# Reading a nanobody's interface with a bacterial hydrolase

The starting design was a 126-residue nanobody modelled against a hydrolase from Betaproteobacteria, with its CDR2 and CDR3 loops converging on one exposed stretch of the enzyme. Every structure and binding outcome here was predicted by computer, and none was measured.

Target sequence: MYLISKPLAALFDMDGLMLDTESIGIECWTSAATTLGVDMPRAVLIGMIGMHSSKTDVYLLEHLGSHAPIAELRAACHALYMERTQEPIAHRPGLSDILDWLEAQHIPKAVCTSTRRSIAEHHLRAAGLWSRFEFAICGDEVTHPKPAPEIYQKAAAAFNLPPASCIVLEDSDFGVQAAHQAGCKVIMIPDLRPPSAHSVALKIPILGSLTEARNLLTQAA

Starting nanobody: DVQLVESGGGLVQAGGSLRVSCAASGRTSSILVMGWFRQAPGKEREFVAAIRWNIGFTYYADSVKGRFTISRDSAKNTVYLQMNSLKPEDTAVYYCAAGLSIRLDDIPDPRKYAYWGQGTQVTVSS

In silico complex, binder last:
């Protein structure tokens, strides 16, 4: 059994973990592909979940072919995503449960996201979450994105804490790998993409909701 | 267990510049945020600037943005406040403060800072 002790800080992914952004992303890519007459298999879209934007062009060319209009697809998807996300993005289930518990325990929290600061701050403010955290480390503020450990190492260092005393809440295999490589404890709450064999092999808690994560942490306290 | 000592205050003409500093000593490894507050006679202590010690993120009151710069020297456990384009309304006792875990919306709240210096007077003459 993977043992979880009471953490000294909690590090939250944003997309697909706190905010229901992955579903919106899939819808936007699907609509962009339809508009441009591109056959976009759902399996290809699911395969991009958790991938840093700098890597998605190579991935899409590999799966759609070298003539695929990647730049046009990306631009159309981006425009649709910005339009769809002008309104506040819904919380994933159980977010209030775990945030409320951490605050009652006086456990500090930070955001660690692959999304650029300008976008992440906007979404977190609109969702009423920004002020609940001590800081955010965003995708444009790291040199080596997830699955590299840098983002979680920076967050632990910002708290002046050993990584092993920090708990990471993640939905993606890339994020789990980043947290594990940083030496953090990690709880995975998958969204649209099931956990990989690699993530399962880490023997970490893989839970169905943030409420279940709160319950697990409560038992450890 | 943490001591904060300000220095560098004084008298300066409007439009001038001044740098104040705050040296931290004692059990400083627990400090995560350092900042500056100021208090004019008869007024409440107000937020000026803060810095997250380990990652360098900075925060400023609207009244000082673009004129004041907070910075740190990790080797000396010291924060600096460079004050440019000073105005008579900047006249106050400037206090150094340090805190542990402080949420973003609490950065301007003096009640969230655990350690305080004795203050240094900054006087801006017209």
């Amino acid at each position: 059994m993977y043992l979880i002790s009471k953490p000294l800080a909690a590090l939250f992914d944003m997309d697909g973990l706190m905010l229901d952004t992955e579903s919106i992303g899939i819808e936007c890519w699907t609509s962009a592909a339809t508009t441009l007459g591109v056959d976009m298999p759902r399996a290809v879209l699911i395969g991009m979940i958790g991938m840093h934007s700098s890597k998605t062009d190579v991935y899409l060319l590999e799966h759609l072919g070298s003539h695929a209009p990647i730049a046009e697809l990306r631009a159309a998807c981006h425009a649709l995503y910005m339009e769809r996300t002008q309104e506040p993005i819904a919380h994933r289930p159980g977010l209030s449960d775990i945030l409320d518990w951490l605050e009652a325990q006086h456990i500090p929290k930070a955001v660690c996201t692959s999304t650029r600061r300008s976008i992440a701050e906007h979404h977190l403010r609109a969702a009423g979450l920004w002020s609940r955290f001590e800081f955010a480390i965003c995708g444009d503020e790291v040199t080596h994105p997830k699955p590299a450990p840098e983002i979680y190492q920076k967050a632990a260092a910002a708290f002046n804490l050993p990584p092993a005393s920090c708990i990471v809440l993640e939905d993606s295999d890339f994020g789990v790998q980043a947290a594990h490589q940083a030496g953090c404890k990690v709880i995975m709450i998958p969204d649209l993409r099931p956990p990989s064999a690699h993530s399962v092999a880490l023997k970490i808690p893989i839970l169905g909701s943030l409420t279940e994560a709160r319950n697990l942490l409560t038992q450890a306290a | 267990d943490v001591q904060l000592v300000e220095s560098g205050g004084g008298l300066v003409q409007a439009g001038g510049s001044l740098r104040v500093s705050c040296a931290a000593s004692g059990r400083t490894s627990s400090i995560l945020v350092m900042g500056w507050f100021r208090q004019a006679p008869g007024k409440e202590r107000e937020f000026v600037a803060a810095i997250r010690w380990n990652i360098g993120f900075t925060y400023y009151a609207d009244s000082v943005k673009g004129r004041f710069t907070i910075s740190r020297d990790s080797a000396k456990n010291t924060v600096y406040l460079q004050m440019n384009s000073l105005k008579p309304e900047d006249t106050a006792v400037y206090y150094c403060a340090a805190g542990l875990s402080i949420r973003l919306d609490d950065i301007p709240d003096p009640r969230k800072y655990a350690y305080w210096g004795q203050g240094t007077q900054v006087t801006v003459s017209s």

Numbering runs sequentially along each chain, without an antibody scheme. CDR3 followed the target from Trp130 to Glu134, CDR2 lay across target Glu134, Phe135 and Ala158, and CDR1 reached target Phe159 and Asn160. Each variant was made from the best design so far, the working design, and compared with it.

## CDR2 and CDR3 around target Glu134 and Phe135

The first variant combined F57I and G99A. Binder Phe57 had rested on target Phe135, while Gly99 had no consistent contact. The predicted outcome was a large loss of binding. No reliable pose emerged, and the two replacements could not be judged separately.

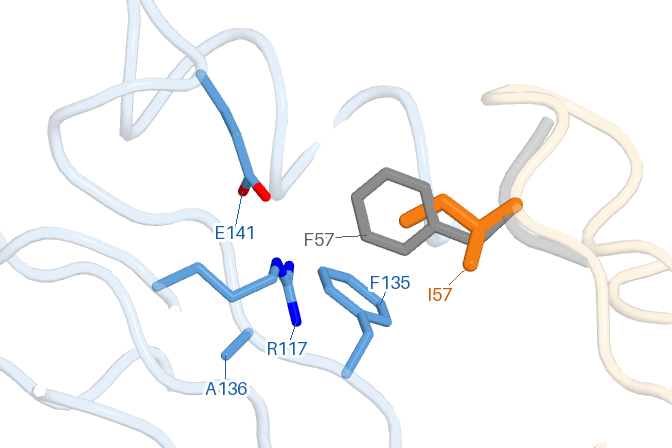
F57I overlaid on the earlier pose near target Arg117, Phe135, Ala136 and Glu141, with the old side chain gray, the new one orange and target residues blue. These views use one predicted model apiece and draw its polar contacts as dashes; the text follows the consensus of the predictions, so the two can differ.

L104H replaced a binder leucine that lay against target Trp130, Phe133 and Glu134 and shared a backbone hydrogen bond with Phe133. The result was likely a better binder, and it became the working design. His104 hydrogen-bonded to Trp130, added a backbone bond with Glu134 and reached Phe135. Binder Asp105 gained a salt bridge to target Arg125, although binder Arg52 lost its bridge to Glu134. The imidazole probably helped by both filling space and making polar contacts.

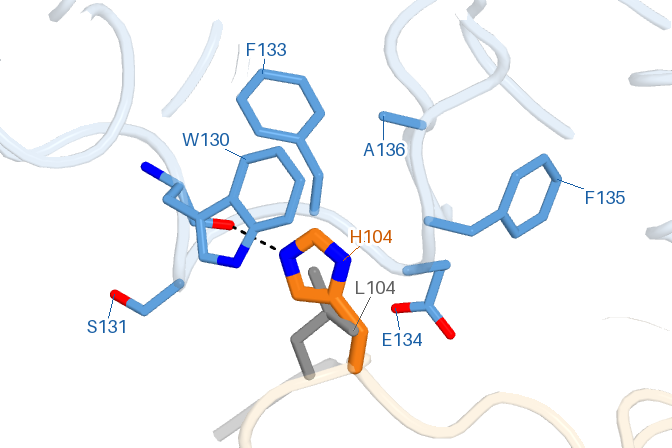
L104H beside target Trp130, Phe133, Glu134 and Phe135.

R52Q changed a binder arginine that hydrogen-bonded to the backbone of target Glu134 and leaned on Phe135. Binding was predicted to be looser. Gln52 only grazed target Ala158, and despite new contacts elsewhere, CDR1 lost its hold on target Phe159 and Asn160. The shorter, neutral side chain seemed unable to anchor the nanobody in the same position.

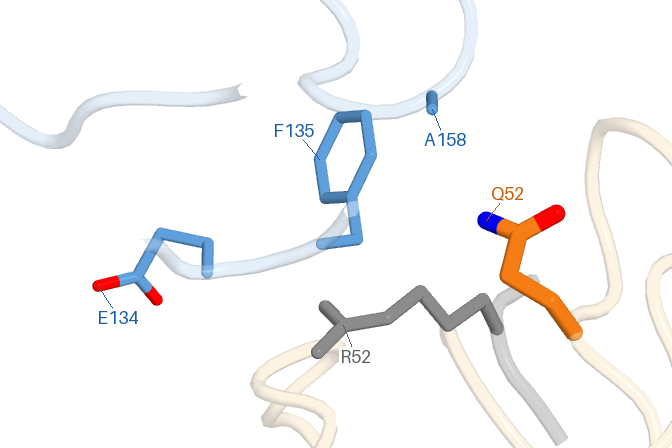
R52Q with target Glu134, Phe135 and Ala158.

Next came I55Y with H104Y. Binder Ile55 had touched target Ala158, and His104 had made its network around Trp130. With both tyrosines in place, the model had the binder falling far short of the working design, without a dependable pose. Either bulky ring may have crowded the interface.

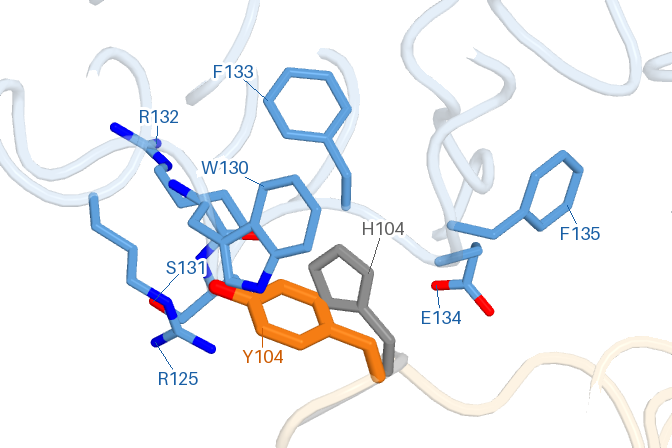
H104Y overlaid on the earlier pose near target Trp130, Phe133 and Glu134.

## CDR2 beside target Ile137

F57I was then tried alone, with binder Phe57 now resting on target Ile137. This mutant was expected to bind much less avidly. Ile57 merely brushed target Ala136, suggesting that a short, branched hydrophobe could not cover the surface as a flat ring did.

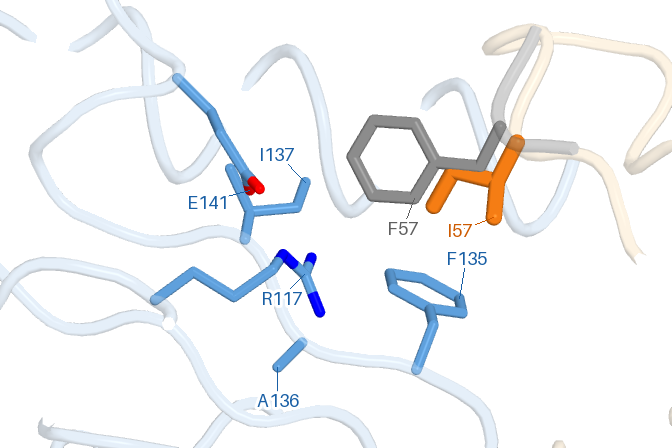
F57I near target Phe135, Ala136 and Ile137.

F57R exchanged the same ring on target Ile137 for a long, positive side chain. The binder ended up far worse in the prediction. Arg57 formed a salt bridge with target Glu141 and a hydrogen bond to the Ala136 backbone, but sat close to target Arg117, and binder Ser101 lost its bond to Glu134. Charge repulsion and the missing ring plausibly outweighed the new bonds.

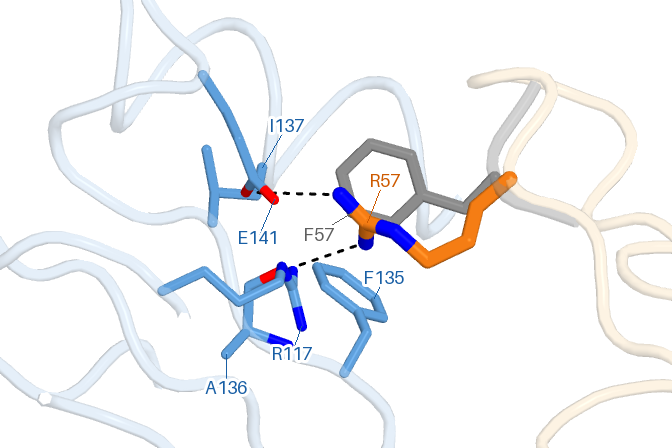
F57R with target Arg117, Ala136 and Glu141.

## Across the CDR2 and CDR3 contacts

N54D and R103D introduced two acids. Binder Asn54 had hydrogen-bonded to the backbone of target Ala157. Binder Arg103 had formed a salt bridge with target Glu103 and lain along Arg132 to Glu134, close to the like-charged Lys109. The computed outcome was a large loss of binding, with no trustworthy pose. Placing an acid opposite target Glu103 could have contributed, but neither replacement was tested alone.

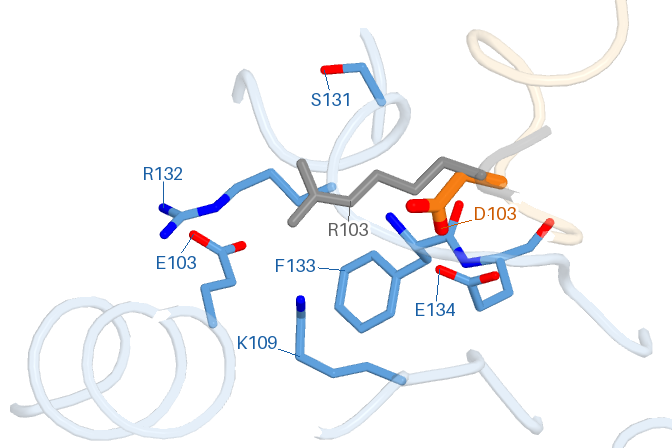
R103D overlaid on the earlier pose near target Glu103, Lys109 and Arg132.

I102L was paired with D105R. Binder Ile102 had bonded through its backbone to target Glu134, while Asp105 had touched target Ser131 and bridged to Arg125. This was likely a much poorer binder, and it could not be placed reliably. Arg105 may have repelled target Arg125, though the leucine could also have mattered.

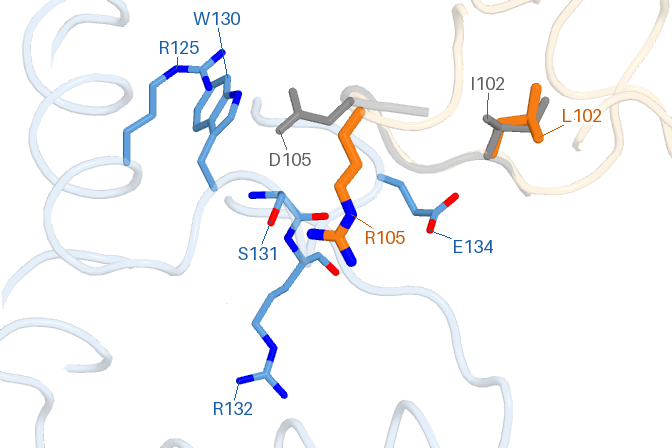
D105R and I102L overlaid on the earlier pose near target Arg125, Ser131 and Glu134.

Another variant joined F57I to H104N, changing the binder's ring on target Ile137 and its histidine at Trp130. Predicted binding was far looser, and the pose was uncertain. F57I had caused a large drop by itself, so this said little about asparagine.

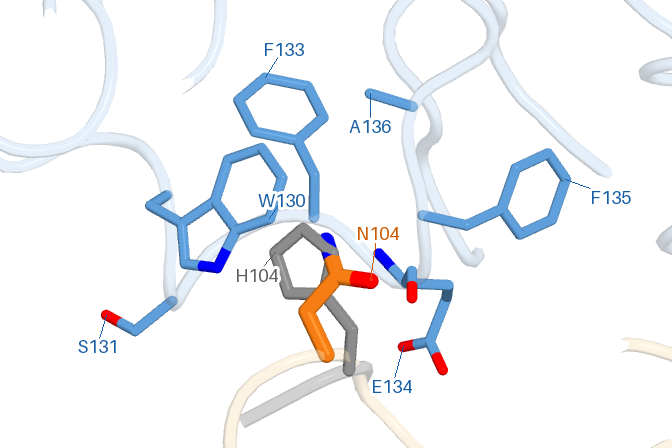
H104N near target Trp130, Phe133 and Glu134.

F57S swapped the ring on target Ile137 for a small hydroxyl side chain. With serine in place, the binder appeared in the model to underperform badly. No convincing pose was found, consistent with a need for a broad side chain here.

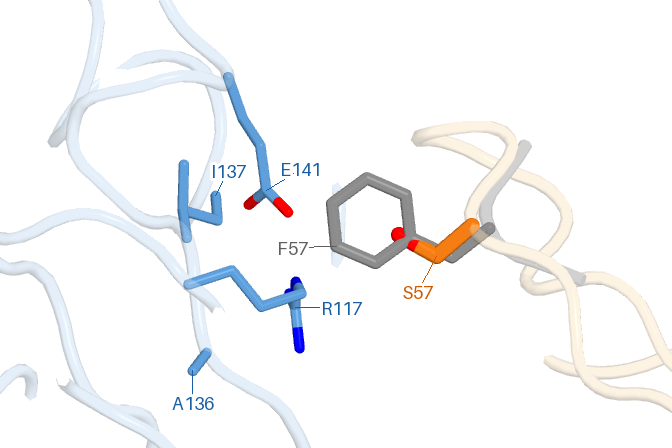
F57S near target Arg117, Ile137 and Glu141.

I102N altered a binder residue whose contact was a backbone hydrogen bond to target Glu134. The mutant was expected to bind less avidly. Asn102 instead touched target Phe135 and bonded to the Ala158 backbone, while binder Arg52 lost its Glu134 bond and CDR1 lost its contacts. The polar side chain apparently drew the nanobody into a less favorable position.

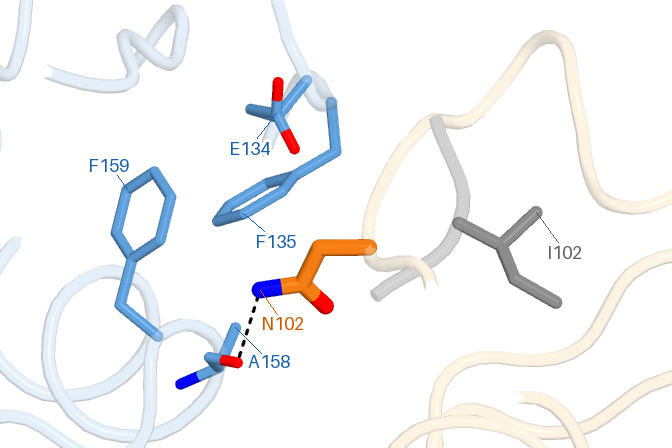
I102N with target Glu134, Phe135 and Ala158, the old binder overlaid on the new pose.

## CDR1 and its neighbors near target Phe159

L32Y came with R52V. Binder Leu32 had sat against target Phe159, and Arg52 had held the Glu134 backbone and touched Phe135. The binder ended up much worse in the calculation, with no settled pose. Valine could not supply arginine's hydrogen bond, but the tyrosine's share of the loss remained unknown.

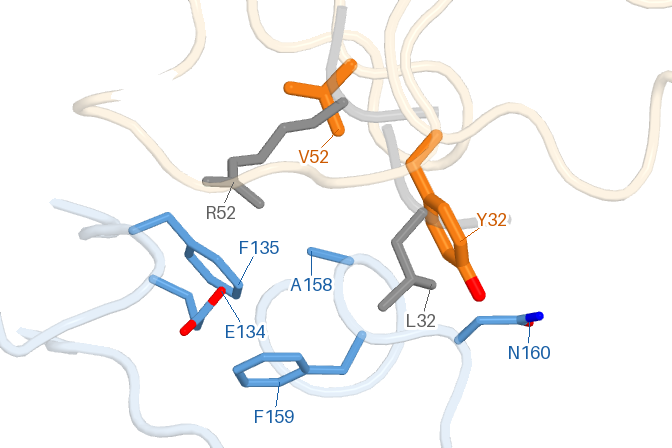
L32Y and R52V near target Glu134, Phe135 and Phe159.

N54M and R103Q changed the binder residues that bonded to target Ala157 and bridged to target Glu103, respectively. The predicted outcome was a large loss of binding, again without a credible pose. Losing either polar interaction might explain it.

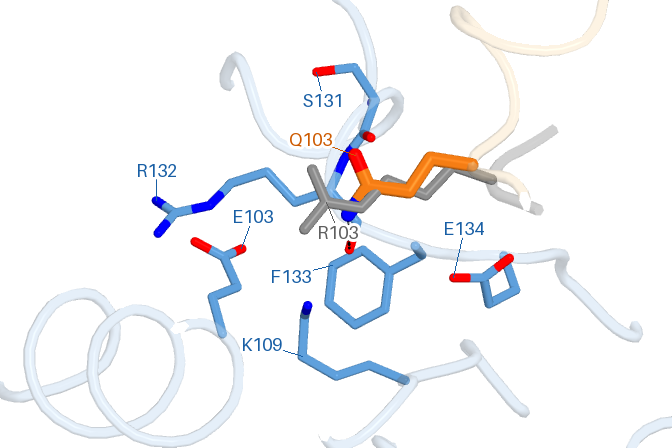
R103Q near target Glu103, Lys109 and Arg132.

L32V shortened the binder leucine resting on target Phe159. It was likely a poorer binder. Val32 still touched Phe159, so the contacts did not explain the decline.

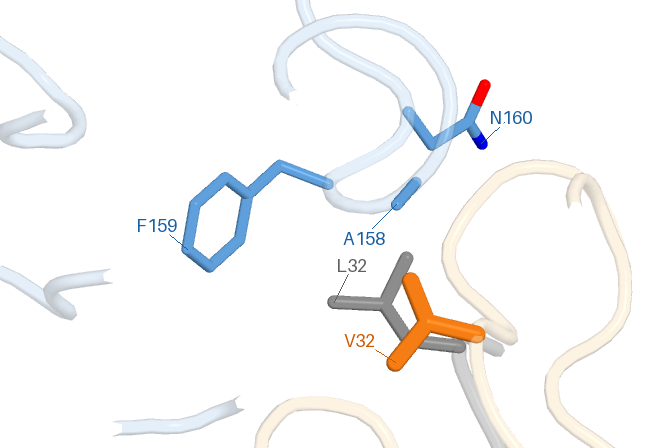
L32V beside target Ala158, Phe159 and Asn160.

## CDR3 along target Trp130 and Ser131

H104V was combined with D105G. Binder His104 had contacted target Trp130 and Phe133 through Phe135, and Asp105 had touched Ser131 and bridged to Arg125. Binding was predicted to be tighter, and both replacements were carried forward.

Val104 nestled against target Trp130, Ser131 and Glu134 and kept the backbone bond with Phe133. Gly105 gave up the salt bridge but paired its backbone with Ser131. Binder Arg52 also regained its salt bridge to target Glu134, and Asn54 shifted its bond to Ala158. The smaller residues may have let the loop settle closer, though neither could be credited alone.

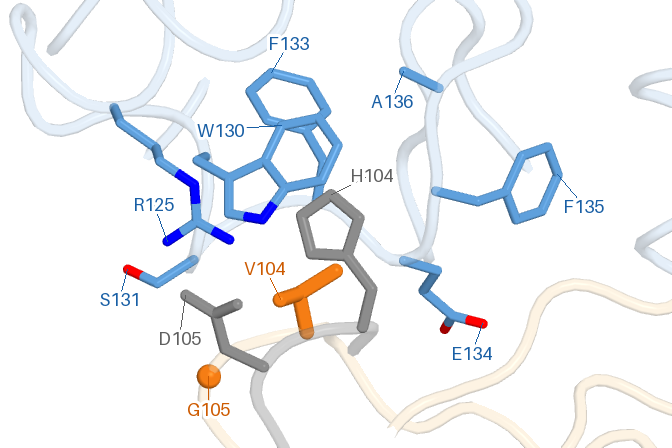
H104V and D105G with target Arg125, Trp130, Ser131 and Phe133.

## CDR2 at target Phe135

F57Y added a hydroxyl to the binder ring, which by then lay on target Phe135 again. With tyrosine in place, the binder was modelled to outbind the working design, and the replacement was kept. Tyr57 stayed on Phe135 and hydrogen-bonded to target Arg117, Glu141 and the Ala136 backbone. Unlike isoleucine, arginine or serine, it retained the ring, and its uncharged hydroxyl probably suited neighbors of both charges.

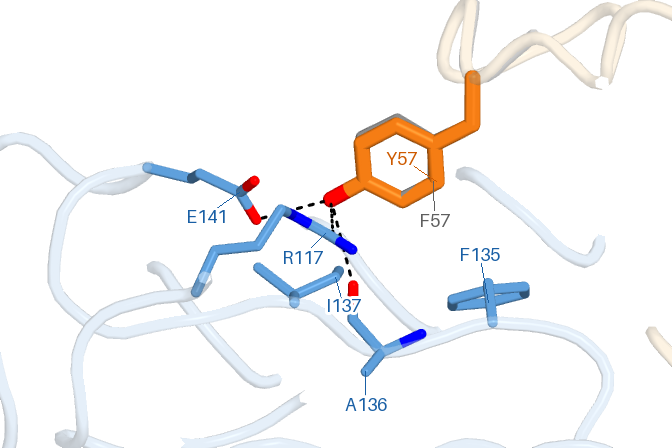
F57Y with target Arg117, Phe135, Ala136 and Glu141.

## What this target wants from a binder

The best design carried F57Y, H104V (Leu104 at the start) and D105G. It was predicted to bind far better than the starting nanobody, with a confidently modelled interface.

Final nanobody: DVQLVESGGGLVQAGGSLRVSCAASGRTSSILVMGWFRQAPGKEREFVAAIRWNIGYTYYADSVKGRFTISRDSAKNTVYLQMNSLKPEDTAVYYCAAGLSIRVGDIPDPRKYAYWGQGTQVTVSS

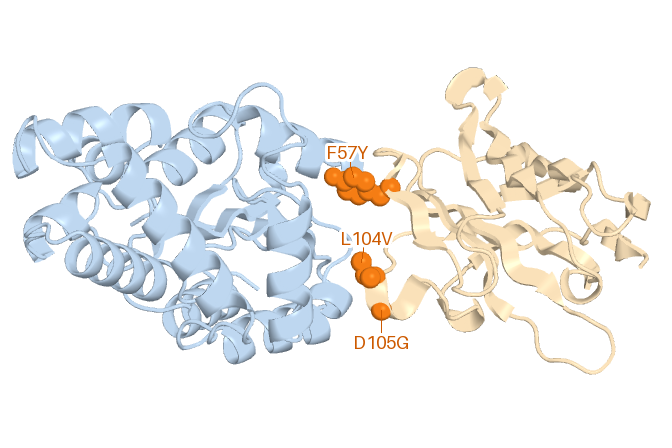
The whole final complex, with the target pale blue, the binder pale orange and side chains that differ from the start as orange spheres.

The predictions favored surrounding target Glu134 with binder Arg52, Tyr59, Ser101 and the backbone of Ile102. They favored an aromatic ring at binder position 57 over target Phe135, preferably tyrosine, which also reached Arg117 and Glu141. In CDR3, valine at 104 with glycine at 105 did best, pairing backbones with target Phe133 and Ser131. Binder Leu32 was preferred against target Phe159. Keeping binder Asn54, Ile55 and Arg103 also looked prudent, though these were only changed in pairs.

The predictions argued against removing the ring at binder position 57, shortening Arg52 or Leu32, and putting a polar asparagine at 102. They also cautioned against chasing salt bridges, since Arg57 made one in a much poorer design, while the best design did without the one from Asp105.